Shaping a minibinder against an MmcB-related protein

The surface this minibinder covers, on a bacterial DNA repair protein of the MmcB-related family, is built largely from strands and loops. It mixes hydrophobic and charged side chains with backbone groups open to hydrogen bonding.

The target's sequence is: MAILSIHNDSPLIDGRQSQRAMMVRRGIQRYLHEMRHAVLPELTLASGRRADLISLSPKGEIWIVEIKTSIEDFRVDRKWPDYRIHSDRLFFATHAGVPLDIFPEECGLLLSDGYDAEMIRDAPEHRLPAATRKSVSLNFARVAAQRLMLAEWSADRAGDTSPNMREIVSGSLDGES

The helical, 63-residue binder starts as: MTYEEVHKIAFEEAAELGQLGEIAVLKIYKRLLKENGFKSTGEEIATIHKPLYEKYMKLENAK

The predicted pose of the binder on its target:
Amino acid sequence: MAILSIHNDSPLIDGRQSQRAMMVRRGIQRYLHEMRHAVLPELTLASGRRADLISLSPKGEIWIVEIKTSIEDFRVDRKWPDYRIHSDRLFFATHAGVPLDIFPEECGLLLSDGYDAEMIRDAPEHRLPAATRKSVSLNFARVAAQRLMLAEWSADRAGDTSPNMREIVSGSLDGES
Amino acid sequence: MTYEEVHKIAFEEAAELGQLGEIAVLKIYKRLLKENGFKSTGEEIATIHKPLYEKYMKLENAK
Repeated sequence: MAILSIHNDSPLIDGRQSQRAMMVRRGIQRYLHEMRHAVLPELTLASGRRADLISLSPKGEIWIVEIKTSIEDFRVDRKWPDYRIHSDRLFFATHAGVPLDIFPEECGLLLSDGYDAEMIRDAPEHRLPAATRKSVSLNFARVAAQRLMLAEWSADRAGDTSPNMREIVSGSLDGES
Repeated sequence: MTYEEVHKIAFEEAAELGQLGEIAVLKIYKRLLKENGFKSTGEEIATIHKPLYEKYMKLENAK
């Protein structure tokens, strides 16, 4: 199967901008965690779009946060309104180097420097239909559980010099335990 | 008090806390503006904050 490297169709991906996006994301994740949201990065939605960050509030409200690290980063994204059908609130997040006035007033705005984050403008609430909220929440939960299991599995393999793992891999040896 | 006077106080408080990150100073600035009766939006505050923060960081780094 050929997975196109769409992220590399742009011949000049600036490594500094990738680091800046990771910095903004870390600050926003911390901010949302302190608000007691459960947070996932890079969740694929029913539309096929991938949210940079999606969160569930303690009351089950769904937030999507899209990270933009430059004016051009925002301007090339003509499909950001598509996220509105998957969330109760839609935010843009950026860093201090981006003019804030480029972002639409219909969305919230968060600012981050990697350690701290601050809400500059709250997002208007566009309440999802109950069935849609249930579907998004189930997707969130299933992906979170899968990622947790895969992370646990990867940690086991990375540190694995265990005799038990060798026996499991070798198969049908006596598994009476 | 003016926006700049409040910002200087915010910057000094942040410096005493050892927290001179741009967002950390912004948080203190927003709180102090509210305590002093300013009614600015978050966007207006962020706009005023940025050049003042850069000014005071330059002065701080020059020491």

At the outset, the binder's second helix lies along the target from Leu111 to Met119, while its third helix reaches target Ile120, Arg121 and Ala96. Every structure and binding outcome here is computed, and none is measured. Each step alters the best design so far, called the template, and is judged against it. The changed residues always belong to the binder.

What does Gly21Gln do to a loop position where glycine only grazes target Asp113? The change is expected to enhance affinity, and it enters the template. Gln21 rests against target Tyr115, and the neighbouring binder residue, Glu22, gains a hydrogen bond from its backbone to target Asp113. The likely benefit is that glutamine reaches an aromatic surface that glycine, with no side chain, cannot.

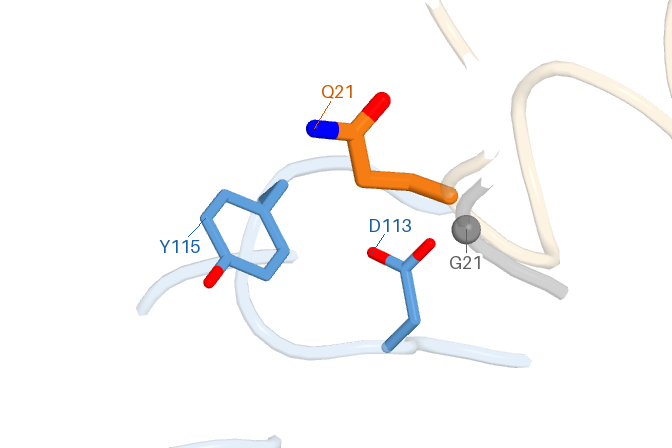
Gly21Gln is shown with the old residue in gray, the new one in orange, and target Asp113 and Tyr115 in blue. Each close-up shows one of several predicted models, with close polar atoms joined by dashes; the text goes by what most predictions agree on, which may be fewer bonds.

Binder Leu26 lies against target Glu118, Glu43 touches target Ile120 and forms a salt bridge with Arg121, and Lys50 hydrogen-bonds to the backbone of target Ala96. How does Leu26His/Glu43Arg/Lys50Glu fare? It is predicted to diminish binding greatly, and no reliable bound arrangement emerges. Arg43 would face a like charge on target Arg121, a plausible cost, although the other two changes may also contribute.

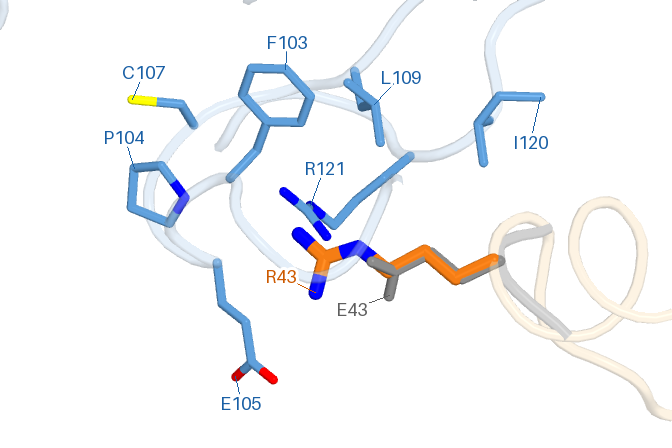
Glu43Arg is laid onto the earlier design's pose, near target Glu105, Ile120 and Arg121.

What about Gln19Glu/Glu22Tyr/Leu26Phe, where Gln19 has no lasting contact, Glu22 bonds through its backbone to target Asp113, and Leu26 meets target Glu118? Together these are predicted to boost binding, and all three are carried forward. Tyr22 keeps the backbone bond and settles against target Ala96 and Asp113, Phe26 spans target Glu118 and Ile120, and Glu19 finds no regular partner. Binder Lys27 loses its bond to the backbone of target Ala117, and Lys30 its packing against Glu118. The rings may cover enough surface to compensate, but this step cannot divide the credit.

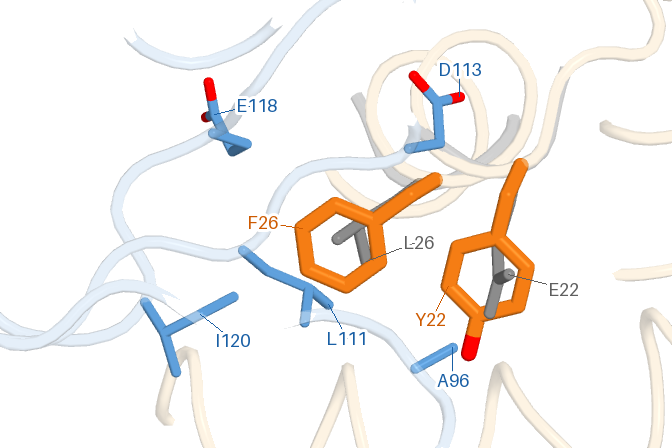
Glu22Tyr and Leu26Phe appear with target Ala96, Leu111, Asp113, Glu118 and Ile120.

Binder Ile23 nestles among target Leu111, Ser112, Asp113, Asp116 and Ala117, with a backbone hydrogen bond to Asp113. Glu43 still pairs with target Arg121, and Lys50 now just brushes target Ala96. What follows from Ile23Ala/Glu43Gln/Lys50Ala? The set is expected to reduce affinity sharply, leaving the binder's placement uncertain. Alanine probably leaves a gap where isoleucine sits, and neutral glutamine cannot keep the salt bridge.

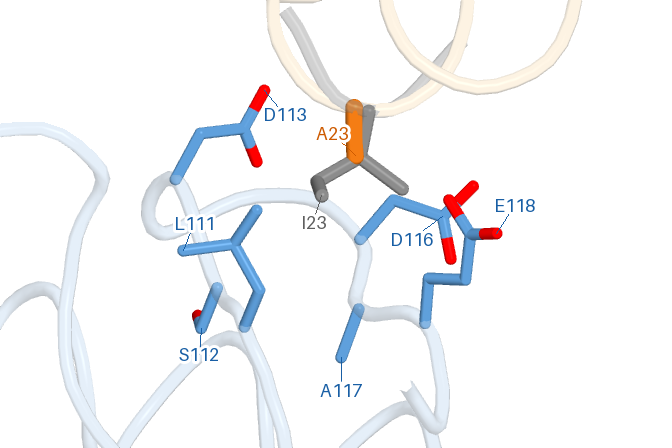
Ile23Ala is drawn among target Leu111, Ser112, Asp113 and Ala117.

How does the interface respond to Ile23Tyr/Gly42Ile, which enlarges both the residue beside target Leu111 and a third-helix glycine that skims target Ile120? Binding is predicted to diminish steeply, and there is no trustworthy complex to inspect. Either larger side chain could hold its helix away from the target.

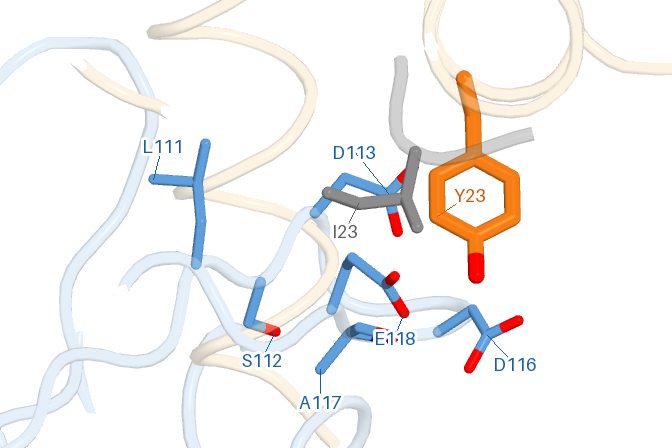
Ile23Tyr is laid onto the earlier design's pose, beside target Leu111, Asp113 and Asp116.

And Ile23Phe alone, which offers target Leu111 and Ala117 a nonpolar ring in place of a branched chain? This too is expected to reduce affinity greatly, with no convincing docked position. Here the loss belongs to position 23. Both residues are hydrophobic, so the site seems to select for size and shape.

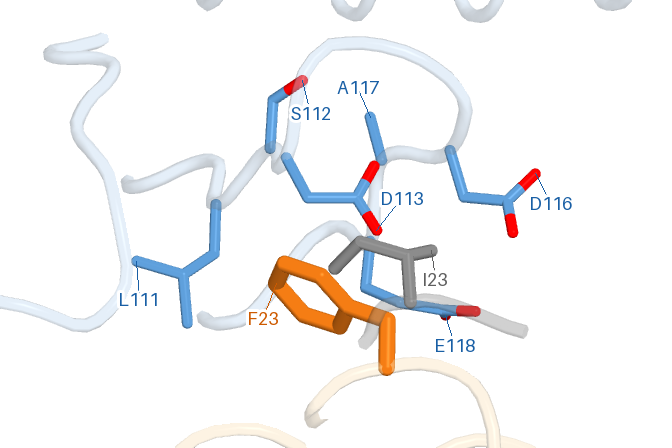
Ile23Phe is shown with target Leu111, Asp113, Asp116 and Ala117.

Along the binder's second helix, Ile23 meets target Leu111, while Lys27 and Lys30 form salt bridges with target Asp116 and Glu118, respectively. What comes of Ile23Leu/Lys27His/Lys30Met? The combination is predicted to diminish binding severely, and the binder cannot be placed with confidence. Methionine is uncharged and histidine mostly so, which probably leaves both target acids without partners, on top of any cost at position 23.

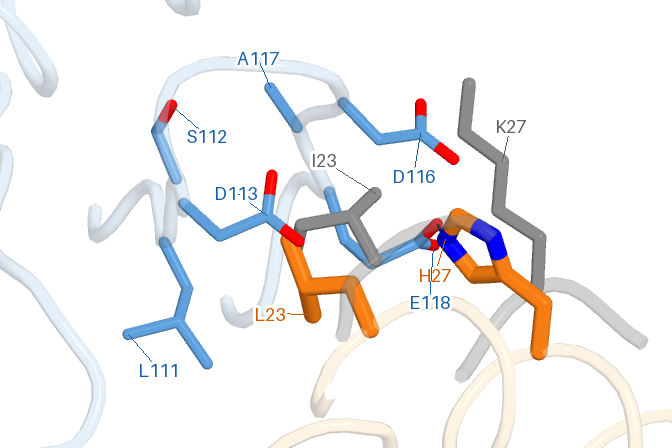
Ile23Leu and Lys27His appear beside target Leu111, Asp116, Ala117 and Glu118.

What happens with Ile23Pro, given that isoleucine engages target Asp113 as well as Leu111 and bonds through its own backbone? Affinity is expected to be much reduced, and no dependable pose results. Proline lacks a backbone amide hydrogen and has a shorter reach, so it may spoil both the hydrogen bond and the packing.

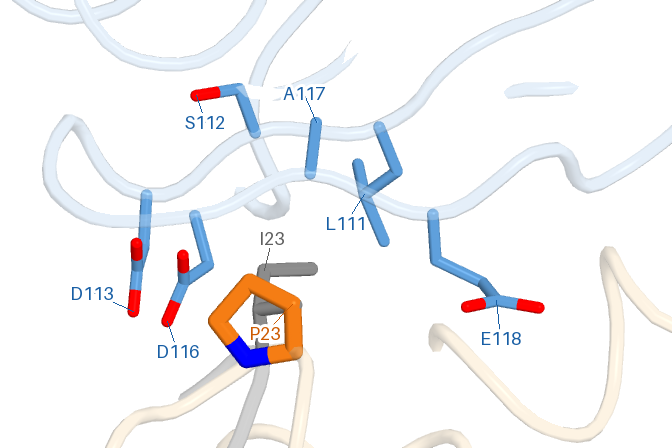
Ile23Pro is drawn with target Leu111, Ser112, Asp113 and Ala117.

Binder Lys50 makes only glancing contact with target Ala96. Does Lys50Ala matter on its own? It is predicted to diminish binding, though less drastically than the preceding changes, and lysine stays. Ala50 has no persistent contact with the target. So light a touch hardly explains the loss, but lysine's charge may help at a distance from this acidic surface.

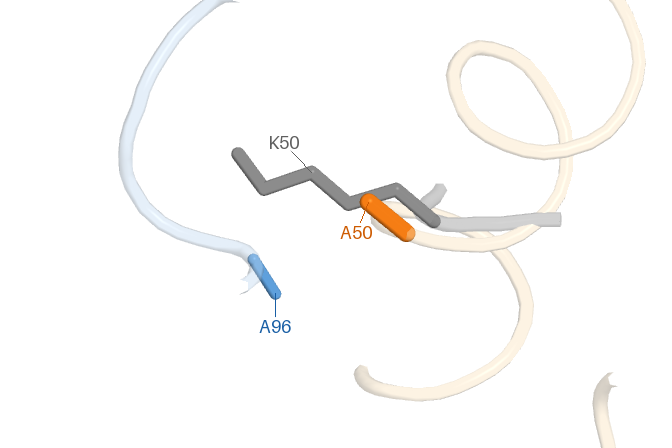
Lys50Ala is shown near target Ala96.

Where does Gln21Ile/Phe26Asn lead, when Gln21 leans on target Tyr115 and Phe26 covers target Glu118 and Ile120? The pair is expected to reduce affinity by a wide margin, and the binding geometry becomes unclear. Branched isoleucine may suit the loop poorly, or small, polar asparagine may leave target Ile120 less covered.

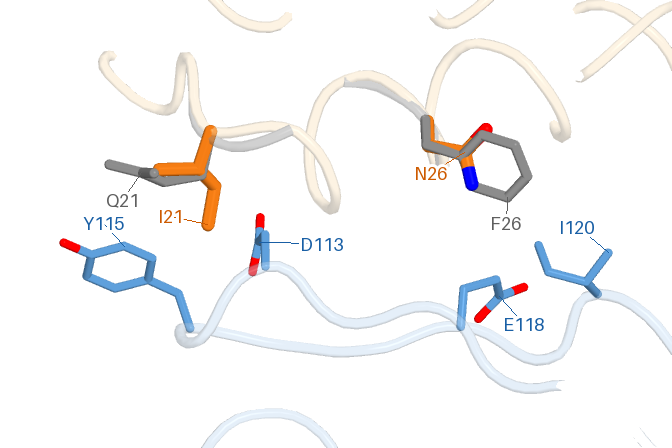
Phe26Asn and Gln21Ile are laid onto the earlier design's pose, with target Asp113, Tyr115, Glu118 and Ile120.

Binder Phe26 and Glu43 both touch target Ile120, and the glutamate also pairs with target Arg121. What is the effect of Phe26Met/Glu43Pro? It is predicted to diminish binding greatly. Yet Met26 reaches target Leu111, Glu118 and Ile120, Pro43 still meets Ile120, and binder Lys30 regains its packing against target Glu118. The contact with Arg121 is gone, and proline may distort the third helix, costs that could outweigh the added packing.

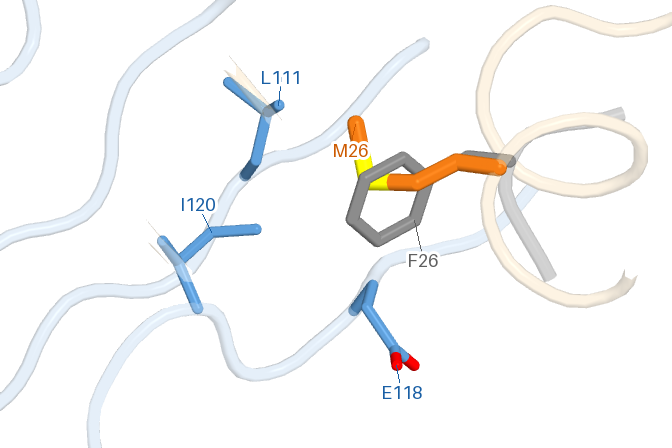
Phe26Met appears with target Leu111, Glu118 and Ile120.

What of Ile23Leu/Glu43Asp, which moves a branch in the side chain facing target Leu111 and shortens the acid paired with target Arg121? These changes are expected to reduce affinity sharply. Leu23 touches the same target residues but lacks the backbone bond to Asp113, and Asp43 keeps the salt bridge but leaves target Ile120. Binder Gln21 also loses target Tyr115, and Tyr22 loses its hold on Asp113. A small mismatch may shift the start of the second helix and the loop before it.

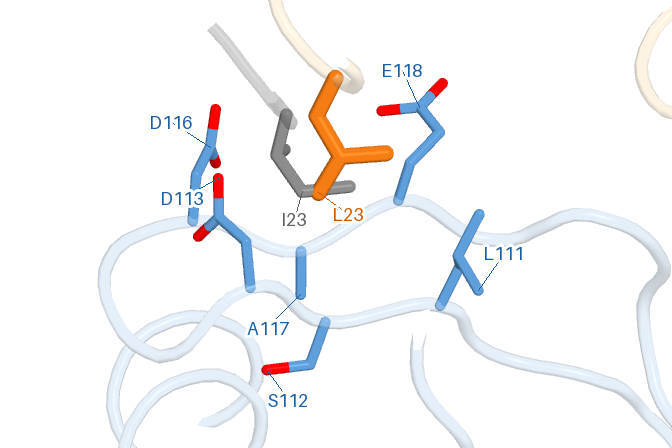
Ile23Leu is drawn among target Leu111, Ser112, Asp113, Asp116 and Ala117.

Binder Ile23 sits against target Leu111, Lys27 pairs with target Asp116, and Lys50 grazes target Ala96. How does Ile23Met/Lys27Leu/Lys50Val compare with the template? Predicted binding is heavily diminished, with no well-defined complex. Removing two positive charges probably weakens attraction to the target, and flexible methionine may not reproduce isoleucine's fit.

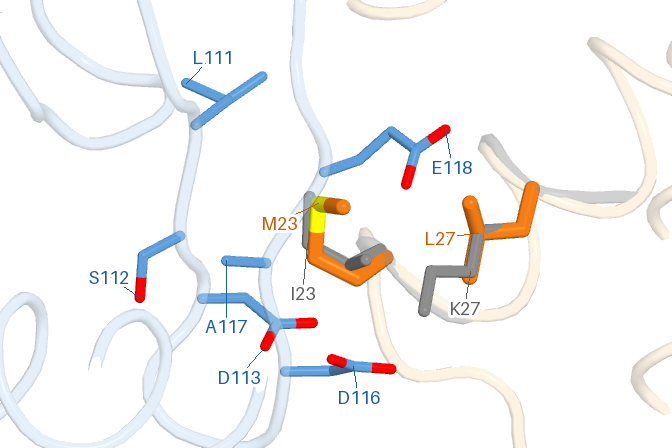
Ile23Met and Lys27Leu are laid onto the earlier design's pose, near target Leu111, Asp116 and Glu118.

What results from Phe26Ile/Lys27Arg, which exchanges one hydrophobic residue for another over target Glu118 and Ile120, and one base for another at target Asp116? It is expected to reduce affinity greatly, and the binder finds no reliable seat. Isoleucine branches close to the backbone and arginine ends in a broad, flat group, so either might fit badly despite keeping the general chemistry.

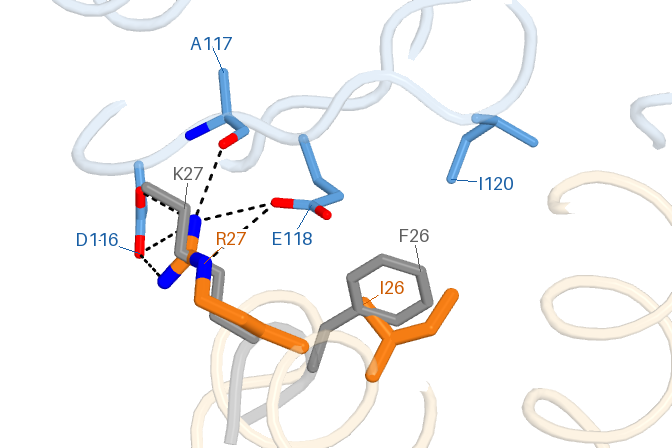
Lys27Arg and Phe26Ile are shown with target Asp116, Ala117, Glu118 and Ile120.

What does Phe26Leu/Glu43Leu bring, replacing the ring over target Glu118 and Ile120 and the acid that pairs with target Arg121? The pair is predicted to boost binding and gives the new template. Leu26 keeps only Glu118, while Leu43 gives up the salt bridge and lies against target Leu100 and Ile120. Binder Lys27 recovers its bond to the backbone of target Ala117, and Lys30 its packing on Glu118. Hydrophobic contact at position 43 and better-seated lysines may both contribute.

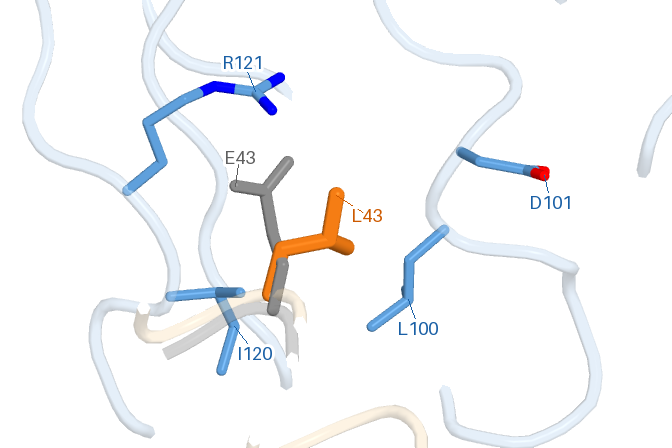
Glu43Leu appears with target Leu100, Asp101, Ile120 and Arg121.

Binder Lys30 now holds target Glu118 by packing and a salt bridge, and bonds to the backbone of target Met119, while Gly42 scarcely reaches target Ile120. How does Lys30Arg/Gly42Lys do? Expected affinity is greatly reduced. Arg30 preserves the lysine's interactions, and Lys42 meets Ile120 but comes close to positive target Arg121, as binder Ala46 loses its contact with Ile120. Repulsion and crowding at position 42 look the likelier cause, though that change is not tested alone.

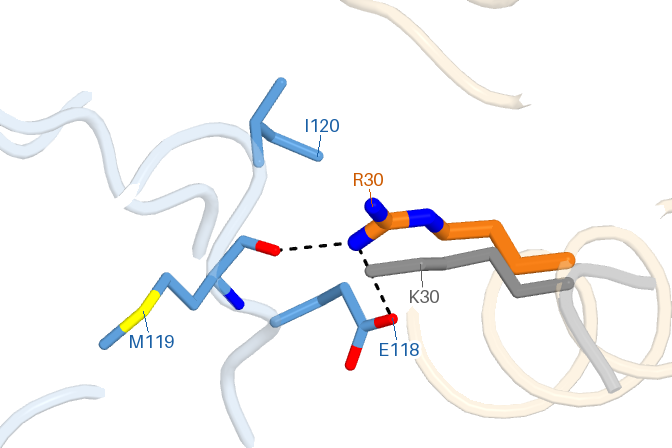
Lys30Arg is drawn beside target Glu118, Met119 and Ile120.

What happens when Tyr22Glu restores the starting residue in place of the ring lying on target Ala96 and Asp113? The reversal is predicted to diminish binding strongly, so tyrosine remains. Glu22 merely brushes Ala96, binder Ile23 loses target Ser112, and Lys27 no longer lies against target Glu118. Tyrosine apparently helps seat its neighbours, whereas glutamate may be repelled by target Asp113.

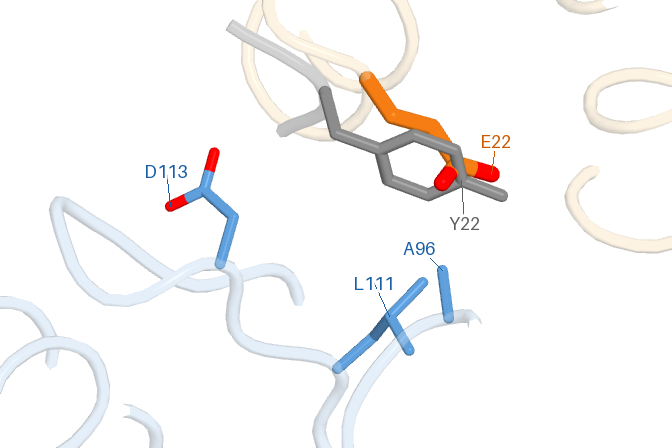
Tyr22Glu is shown with target Ala96, Leu111 and Asp113.

The best design overall is the template produced by Phe26Leu/Glu43Leu. Relative to the start it carries Gln19Glu/Gly21Gln/Glu22Tyr/Glu43Leu, with position 26 back at leucine. Together these changes are expected to enhance affinity greatly, and the interface is modelled with confidence.

Its sequence is: MTYEEVHKIAFEEAAELGELQYIAVLKIYKRLLKENGFKSTGLEIATIHKPLYEKYMKLENAK

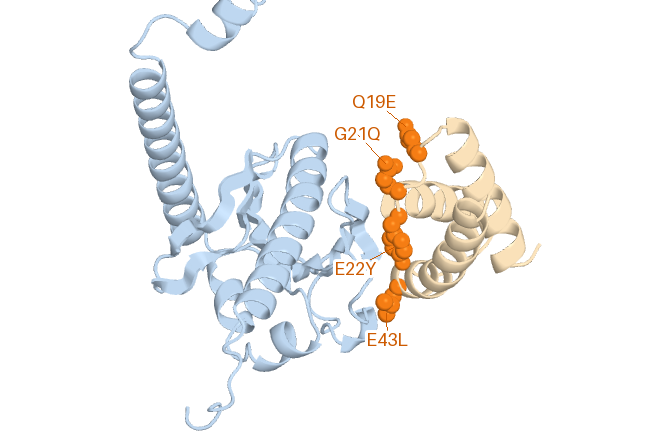
The whole final complex shows the target in pale blue and the binder in pale orange, with side chains that differ from the start as orange spheres.

So what does this target want from a binder? The predictions favor isoleucine at position 23, fitted among target Leu111, Ser112 and Ala117 and bonded through its backbone to Asp113. Every variant that replaces it fares far worse, although only phenylalanine and proline are tested alone. Beside it, they favor glutamine at 21 against target Tyr115 and tyrosine at 22 over target Ala96 and Asp113, each supported by a single change.

Further along the binder, the favored design has leucine at 26 against target Glu118, and lysines at 27 and 30 that pair with target Asp116 and Glu118 while bonding to the strand's backbone. On the third helix, leucine at 43 and alanine at 46 cover target Ile120, with the leucine also reaching Leu100, and lysine is preferred to alanine at 50. The predictions argue against reshaping position 23 or putting glutamate at 22. Less certainly, since these changes come in combinations, they also argue against removing the positive charges at 27 and 30, placing proline at 43, or bringing a positive side chain close to target Arg121.